Our target was a SPOR domain-containing protein from Nocardia, or possibly one domain of it, with this sequence: MIKGVLIAESLVAGAKIEAIPLTLTGVYRVAVTDAADYQPPVWTIMYFDADDANADTLAERFADQLDAPGWYVDMHNDTTVYVVFPGKVFRYAIGDPAGRAEAVAYATGVAGVPDTQLWGEGNTPDPALT

The starting binder was an antibody Fv, with these heavy and light chains: VH: QVQLQESGPGLVKPSETLSLTCTVSGFSISGQYWHWVRQAPGKGLEWLGVIDTSGVTEYNTPFTSRLTISVDTSKNQFSLKLSSVTAADTAVYYCARLKGSYFEHWGQGTLVTVSS VL: EIVLTQSPDFQSVTPKEKVTITCRASQSVRRVLHWYQQKPDQSPKLLIKHASYLMSGIPSRFSGSGSGTDFTLTINSLEAEDAATYYCQQQLGERSTFGQGTKLEIK

Modelled complex:
Amino acid sequence: MIKGVLIAESLVAGAKIEAIPLTLTGVYRVAVTDAADYQPPVWTIMYFDADDANADTLAERFADQLDAPGWYVDMHNDTTVYVVFPGKVFRYAIGDPAGRAEAVAYATGVAGVPDTQLWGEGNTPDPALT
Amino acid sequence: QVQLQESGPGLVKPSETLSLTCTVSGFSISGQYWHWVRQAPGKGLEWLGVIDTSGVTEYNTPFTSRLTISVDTSKNQFSLKLSSVTAADTAVYYCARLKGSYFEHWGQGTLVTVSS
Amino acid sequence: EIVLTQSPDFQSVTPKEKVTITCRASQSVRRVLHWYQQKPDQSPKLLIKHASYLMSGIPSRFSGSGSGTDFTLTINSLEAEDAATYYCQQQLGERSTFGQGTKLEIK
């Protein structure tokens, strides 16, 4: 079971995620206090579950459709963390500090993700983003 | 108060190897993307390549056979080696840090002249 | 490879005039396009990040716009100190590219 977080505002206009079943487990409309100048002040945060069999395909679809700068999608199962940026997918084992460090360096150095918006170490994003 | 400083010989003979070091002060070199950019006299900026602290590199296509970028975390430094140089490699060489996809922090630049 | 093409290559301008410099990308870079100013014997100085966001300490006469492939740097009411070479730069992924530069001179 893949568990992930998608911010709707992170997708380019015209983005399509079709024929991959996603189960929404929560949808939150949040005024974000730490939004960068290049991010909107209100986000639609969607928590989802997906089949493990679709993990690689889903990650590639997000990579093709994420806007830039400042966005990513993170998702995980019991063994693997996926962090997806525009055109780039990181995969690392849960609890792997070297794998996480490489993805974090990309997030802040290349993708323009603010330091305050990184995903949780070894787990899903903090649901208390509000 | 991040500071980057290039160092190395200012004169290199043709066919030899150009070697430069960038010393980083004000914060750790770890977990960042470090770049070399050069500028021939009277010309534009030319991106050479990048290294992260895991030693993963990416080089501009014309330089893939001649360029080596390396990092020494114990000295808080990263380095450039460019082999088989010609007069066309005469340039000011800058080191720079990538953050947010842009370069806010640059070294002051060092001129390297390739001449016999 | 993403190629950035600037226009014009150089321009001679009168103080207080409006100056427009363009940068065209060979494929979409979203908004991942940055503008630098370089004066003689100096390192490049970042003016504008992410197409339109002015860096702290840069005069408000500088502005940027655009997304995708077409980008503009504008200097409203040029001052003598703005005589410099201007570069656009992108790094949507792990490879950086620069435009060829636009030199501004004061008449």

Residues are numbered sequentially along each chain, not by an antibody convention. Every structure and outcome here reflects how a prediction model saw the interface, and none was measured in a lab.

Picture the site in two parts. One was a target helix running through Glu102, Ala105, Tyr106, Thr108, Gly109 and Val110, which mainly faced the heavy chain. The other was a group of target loops, including Val12, Asp37, Tyr38 and the stretch from Leu66 to Pro69, which faced the light chain. Nearby, a target strand supplied the positive charge of Lys88.

Each mutant was made from the running best and compared with it, and an edit was carried forward only if it did better.

## Mutant 1: heavy L98Q

We begin in CDR-H3, where heavy Leu98 rested against Gly109 and Val110 of the target helix. L98Q put a polar amide there. The edit was predicted to diminish binding, so the starting design remained the running best.

The mutant could not be placed reliably on the target, which left its contacts unknown. Perhaps a flexible glutamine gave up water without finding a hydrogen-bonding partner in return.

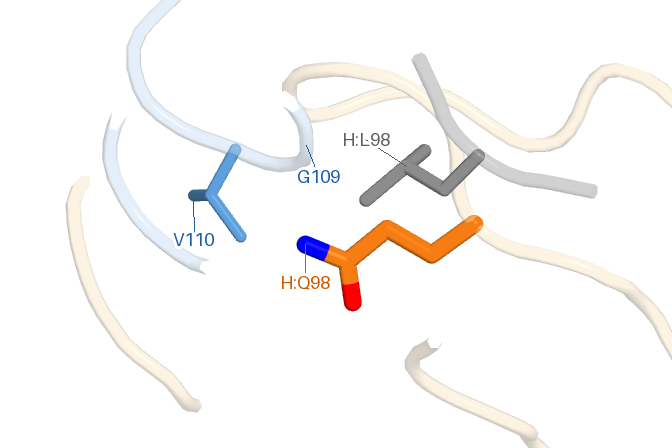
Heavy L98Q beside target Gly109 and Val110, with the old side chain in gray, the new one in orange and target residues in blue. The close-ups each come from a single predicted structure, whose polar contacts are dashed; only those that persist from model to model count as bonds in the text.

## Mutant 2: light R30F

Over in CDR-L1, light Arg30 lay against target Val12 and Ala68 and hydrogen-bonded to the backbone of Leu66. R30F exchanged it for an aromatic ring. The modelled interface deteriorated, and the arginine stayed.

No trustworthy arrangement of the complex emerged. Phenylalanine can cover a nonpolar surface, but its side chain cannot donate a hydrogen bond, which may have been the cost.

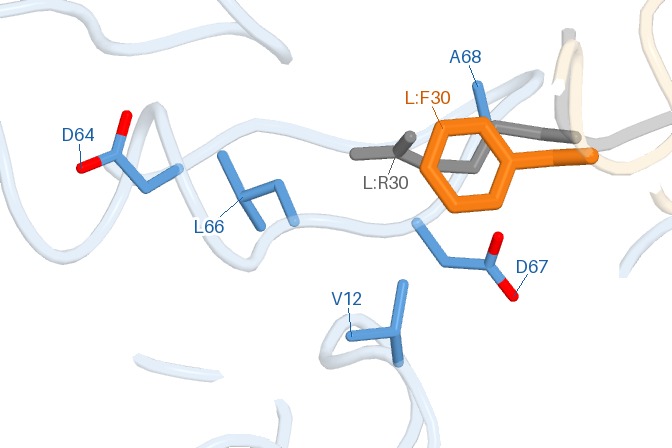
Light R30F, overlaid on the earlier design's pose, with target Val12, Leu66 and Ala68.

## Mutant 3: light R31I

Next door, light Arg31 touched target Pro69, and R31I made it a compact, branched hydrophobe. The result was a predicted loss.

With the binding geometry uncertain, we can only infer a reason. Isoleucine is a reasonable neighbour for proline, so the arginine's reach or charge probably offered something beyond that contact.

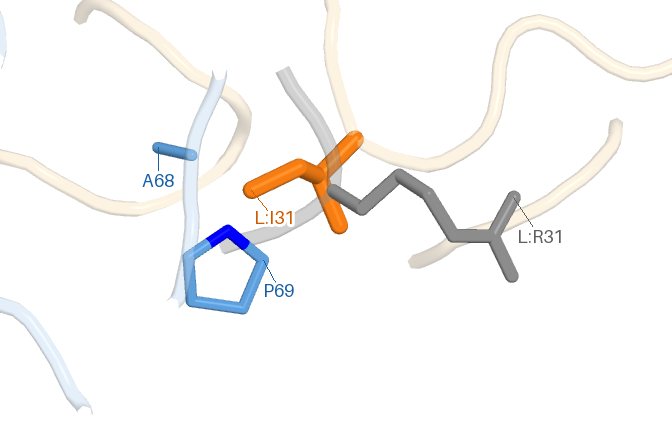
Light R31I next to target Ala68 and Pro69.

## Mutant 4: heavy Y33H

Heavy Tyr33, in CDR-H1, covered Ala105, Tyr106 and Val110 on the target helix. Y33H kept a ring but made it smaller and more polar. Binding was predicted to diminish, and the edit was dropped.

Where the histidine would sit was unclear. This face of the helix was largely nonpolar, and the broader tyrosine ring plausibly covered it better.

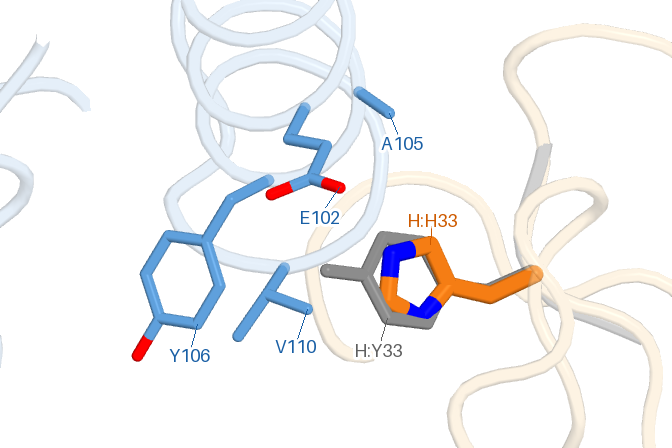
Heavy Y33H, superimposed on the earlier pose, among target Glu102, Ala105, Tyr106 and Val110.

## Mutant 5: light V32I

Now consider an edit of a single carbon. Light Val32 sat against target Ala68 and Pro69, and V32I lengthened one of its branches. The modelled interface deteriorated.

The prediction gave no dependable contacts to explain this. One reading is that valine already filled the space beside the loop, leaving no room for even a conservative enlargement.

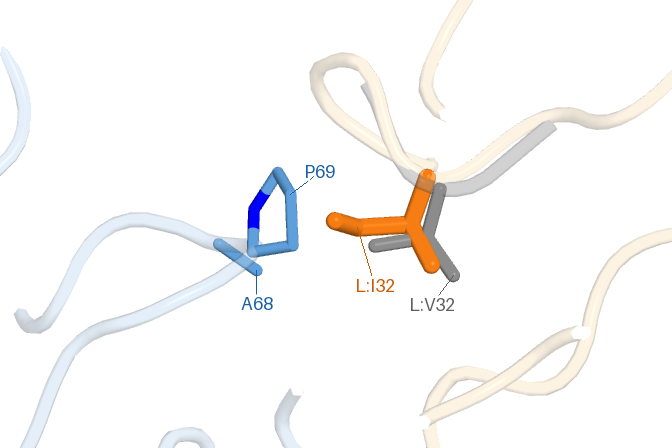
Light V32I, laid over the earlier pose, beside target Ala68 and Pro69.

## Mutant 6: light L92M

In CDR-L3, light Leu92 only grazed target Ala68, Tyr106 and Val110. L92M substituted a longer, more pliable hydrophobe. That brought a predicted loss, so leucine was retained.

The mutant's placement was doubtful, and such faint original contacts do not explain the result.

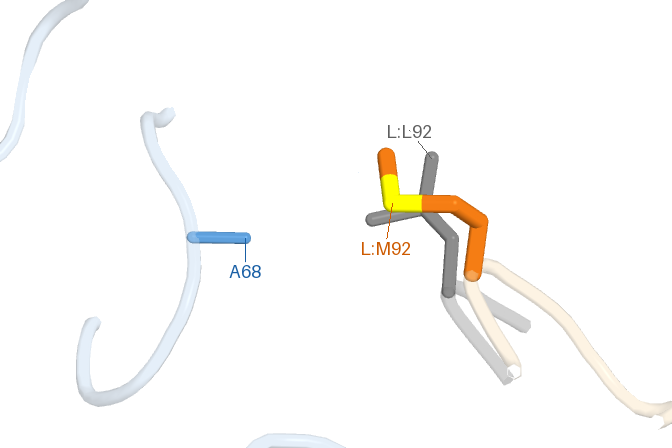
Light L92M, overlaid on the earlier pose, near target Ala68.

## Mutant 7: heavy S101W

Back in CDR-H3, heavy Ser101 hydrogen-bonded through its backbone to the backbone of target Gly109. S101W installed the largest side chain available. This edit was predicted to diminish binding.

The complex had no well-defined geometry. A backbone bond requires the chains to come close, and a bulky indole could have obstructed that approach.

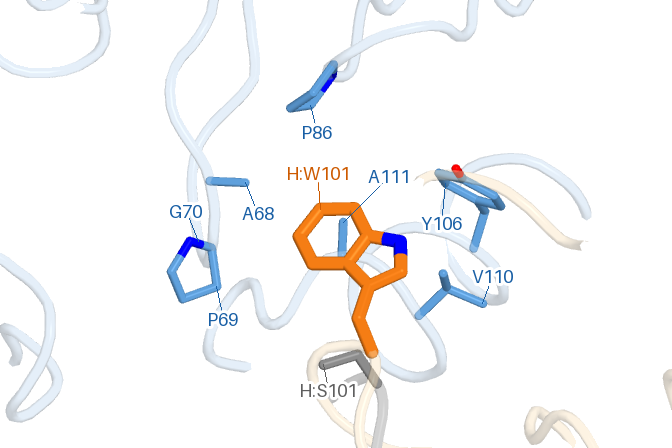
Heavy S101W with target Ala68, Pro69, Pro86, Tyr106 and Val110.

## Mutant 8: light R30V

R30V put a short hydrophobe in place of light Arg30, which had reached target Val12, Ala68 and the Leu66 backbone. Compared with the running best, still the starting design, the modelled interface deteriorated.

No new contacts could be assigned with confidence. Valine is much smaller than phenylalanine, so ring bulk seemed a less likely explanation than something both lacked, such as a polar tip.

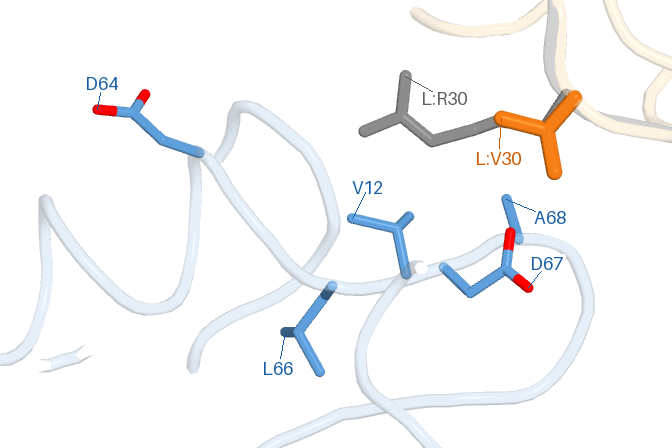
Light R30V, set onto the earlier pose, with target Val12, Leu66 and Ala68.

## Mutant 9: light R31Y

What about a ring where light Arg31 met target Pro69? R31Y supplied tyrosine, which often stacks on proline and can also hydrogen-bond. The answer was a predicted loss.

The structure was too uncertain to show any stacking. Like isoleucine, tyrosine lacked a positive charge on a long, flexible arm, and that may have been what this position needed.

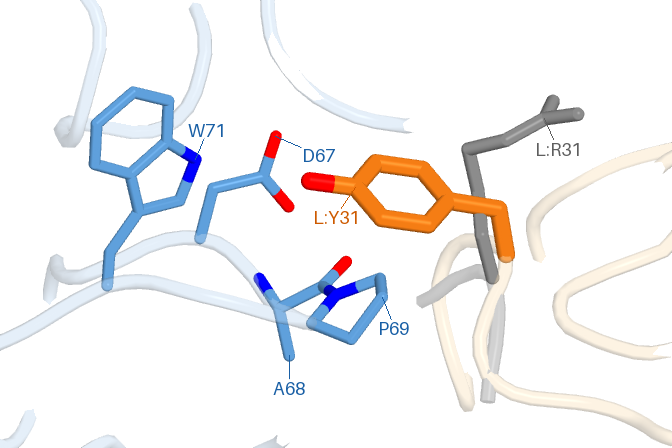
Light R31Y, superimposed on the earlier pose, beside target Asp67, Ala68, Pro69 and Trp71.

## Mutant 10: light R30S

R30S offered a small hydroxyl-bearing side chain where light Arg30 had contacted target Val12 and Ala68 and bonded to the Leu66 backbone. It was predicted to diminish binding, and the running best was unchanged.

Again the binder found no convincing position. Aromatic, aliphatic and small polar replacements had all fallen short, suggesting that arginine's value lay in delivering a charged hydrogen-bond donor at a distance.

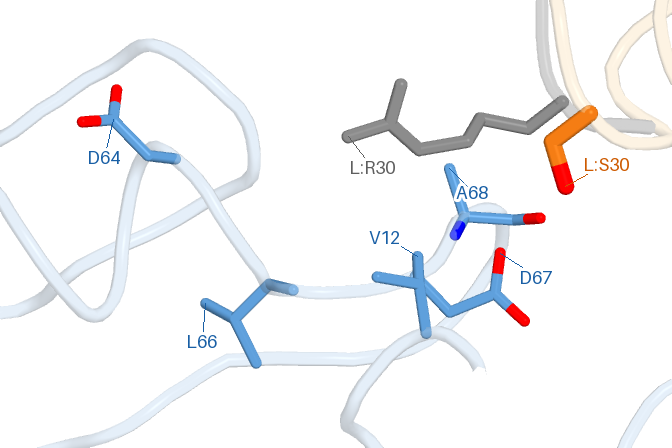
Light R30S, laid over the earlier pose, near target Val12, Asp64, Leu66 and Ala68.

## Mutant 11: heavy S101G

S101G removed the side chain from heavy Ser101, whose backbone bonded to that of target Gly109. The modelled interface improved, and this mutant became the running best.

Heavy Gly101 kept the bond to Gly109 and also bonded to the backbone of target Val110. Elsewhere, heavy Ser54 lost its hydrogen bond to target Glu102, and light Glu94 shifted its packing from target Tyr106 to Lys88. Glycine's small size and backbone freedom probably let CDR-H3 settle against the end of the helix, which would also fit the result with tryptophan.

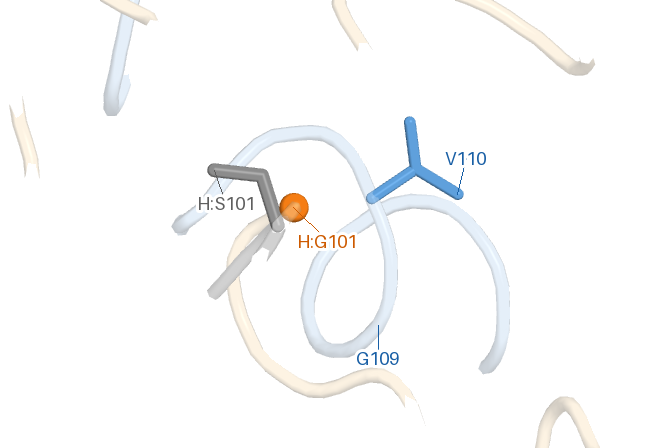
Heavy S101G beside target Gly109 and Val110.

## Mutant 12: heavy G100I

With S101G carried forward, G100I added a branched side chain to heavy Gly100, which made backbone-to-backbone hydrogen bonds with target Thr108 and Gly109. The predicted loss was large, and the edit was discarded.

No reliable binding mode remained. Isoleucine both takes up room and restricts the backbone, and either effect could have kept the loop from meeting the helix.

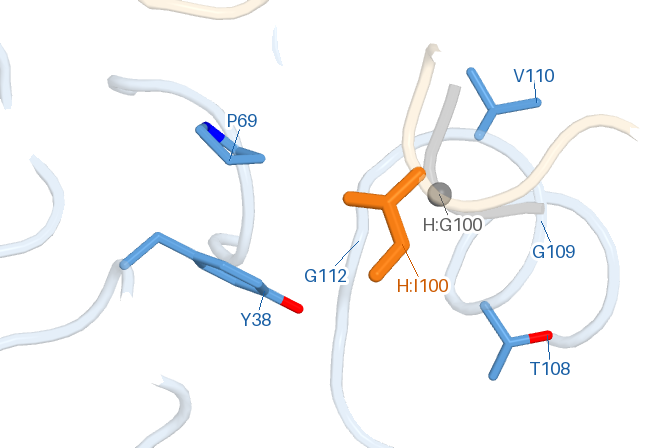
Heavy G100I with target Tyr38, Pro69, Thr108, Gly109 and Val110.

## Mutant 13: heavy L98H

Heavy Leu98 still leaned on target Gly109 and Val110 when L98H replaced it with an imidazole ring. This was predicted to boost binding greatly, giving a new running best with heavy L98H/S101G.

Heavy His98 touched the same target residues as leucine had. Light Glu94 returned its packing from target Lys88 to Tyr106, while heavy Gly101 gave up its backbone bond to target Val110. These shifts do not account for so large a gain. Polarity alone seemed unlikely to, since glutamine had done worse than leucine, albeit alongside heavy Ser101. A flat, rigid ring may simply have fitted the helix better.

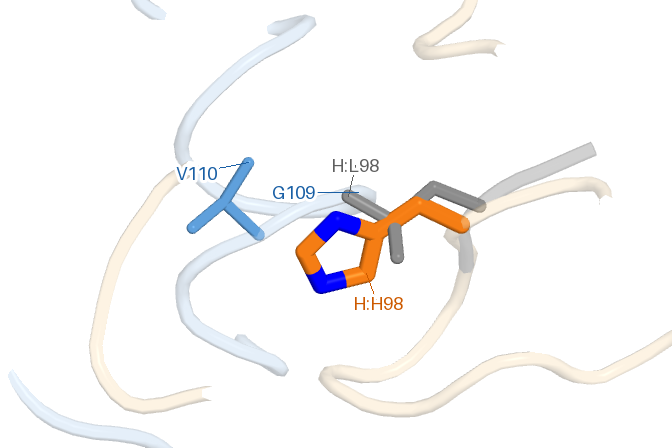
Heavy L98H against target Gly109 and Val110.

## Mutant 14: light R31F

R31F put phenylalanine at light Arg31. In the running best, that arginine formed a salt bridge with target Asp67, hydrogen-bonded to the Tyr38 backbone and touched Pro69, while its own backbone bonded to that of Ala68. The modelled interface deteriorated sharply, so arginine was kept.

The mutant's contacts could not be trusted, but a phenyl ring can supply neither a salt bridge nor a side-chain hydrogen bond. The arginine was now doing more than in the starting design, which may explain the size of the loss.

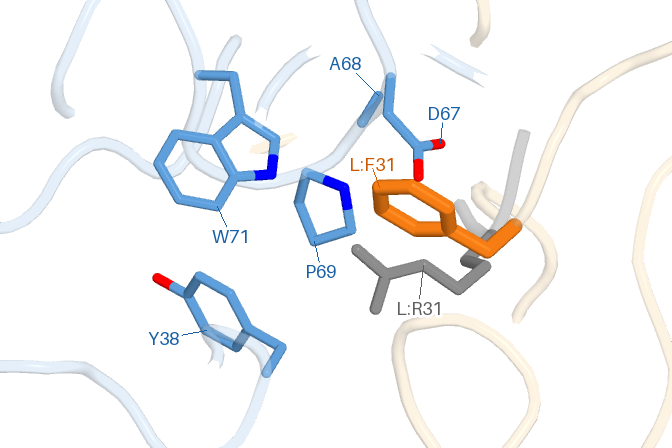
Light R31F, overlaid on the earlier pose, among target Tyr38, Asp67, Ala68 and Pro69.

## Mutant 15: light E94Y

Light Glu94, in CDR-L3, paired its charge with target Lys88 and lay against Tyr106. E94Y traded the acid for a neutral aromatic. Binding was predicted to diminish steeply, and the running best stood.

The tyrosine contacted target Tyr106 and Val110, but the salt bridge was gone. Heavy Tyr33 gained contact with target Gly109, and light Arg30 bonded to the backbone of target Ala63. Meanwhile, heavy Gly100 and Gly101 lost their backbone bonds to the target helix. The added contacts apparently could not repay the missing charge pair and the disturbance to CDR-H3. Notice that an edit in one chain altered how the other sat.

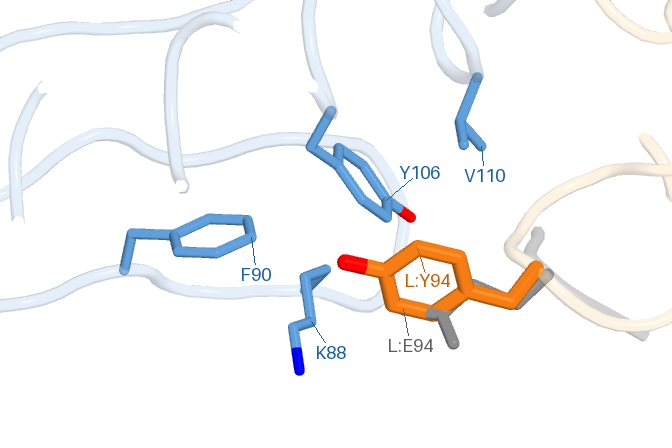
Light E94Y with target Lys88, Phe90, Tyr106 and Val110.

## Mutant 16: heavy G101S

G101S restored serine at heavy Gly101, the backbone partner of target Gly109, while leaving heavy His98 in place. The outcome was a large predicted loss, and glycine stayed.

The binder could no longer be positioned with confidence. Histidine had therefore not made the glycine dispensable, and even a small side chain seemed to hinder the loop's fit.

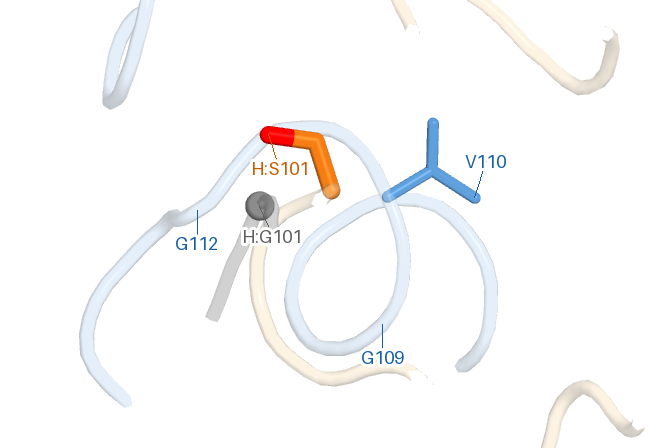
Heavy G101S near target Gly109, Val110 and Gly112.

## The overall best

The best design in the series was mutant 13, carrying heavy L98H/S101G. It showed a large predicted gain over the start, although confidence in its modelled interface was only moderate.

Its sequences were: VH: QVQLQESGPGLVKPSETLSLTCTVSGFSISGQYWHWVRQAPGKGLEWLGVIDTSGVTEYNTPFTSRLTISVDTSKNQFSLKLSSVTAADTAVYYCARHKGGYFEHWGQGTLVTVSS VL: EIVLTQSPDFQSVTPKEKVTITCRASQSVRRVLHWYQQKPDQSPKLLIKHASYLMSGIPSRFSGSGSGTDFTLTINSLEAEDAATYYCQQQLGERSTFGQGTKLEIK

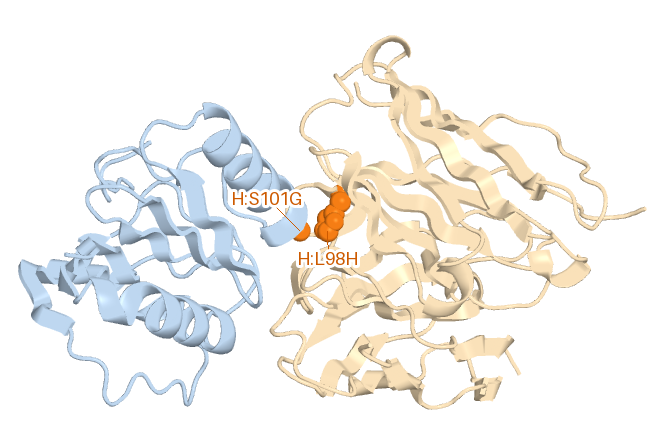
The whole final complex, with the target in pale blue, the binder in pale orange and the heavy L98H/S101G changes as orange spheres.

So what did this target want from a binder? At its helix, the predictions favored a close approach by the CDR-H3 backbone, with glycine at heavy positions 100 and 101 bonding around target Thr108 and Gly109. In that setting they preferred histidine to leucine at heavy 98, against target Gly109 and Val110. They also favored the broad ring of heavy Tyr33 over the helix's nonpolar face.

On the light chain, they favored long, positive arginines at positions 30 and 31 to reach the target's loop backbone and Asp67, a compact valine at 32, leucine at 92, and glutamate at 94 opposite target Lys88. Light His50 and Tyr53 against target Tyr38, and heavy Ser54 against target Glu102, also formed part of the interface but were never varied.

The predictions argued against adding side chains to those CDR-H3 glycines, putting glutamine at heavy 98, enlarging light Val32, or exchanging the light chain's charged contacts for neutral ones, even when the replacement offered more packing.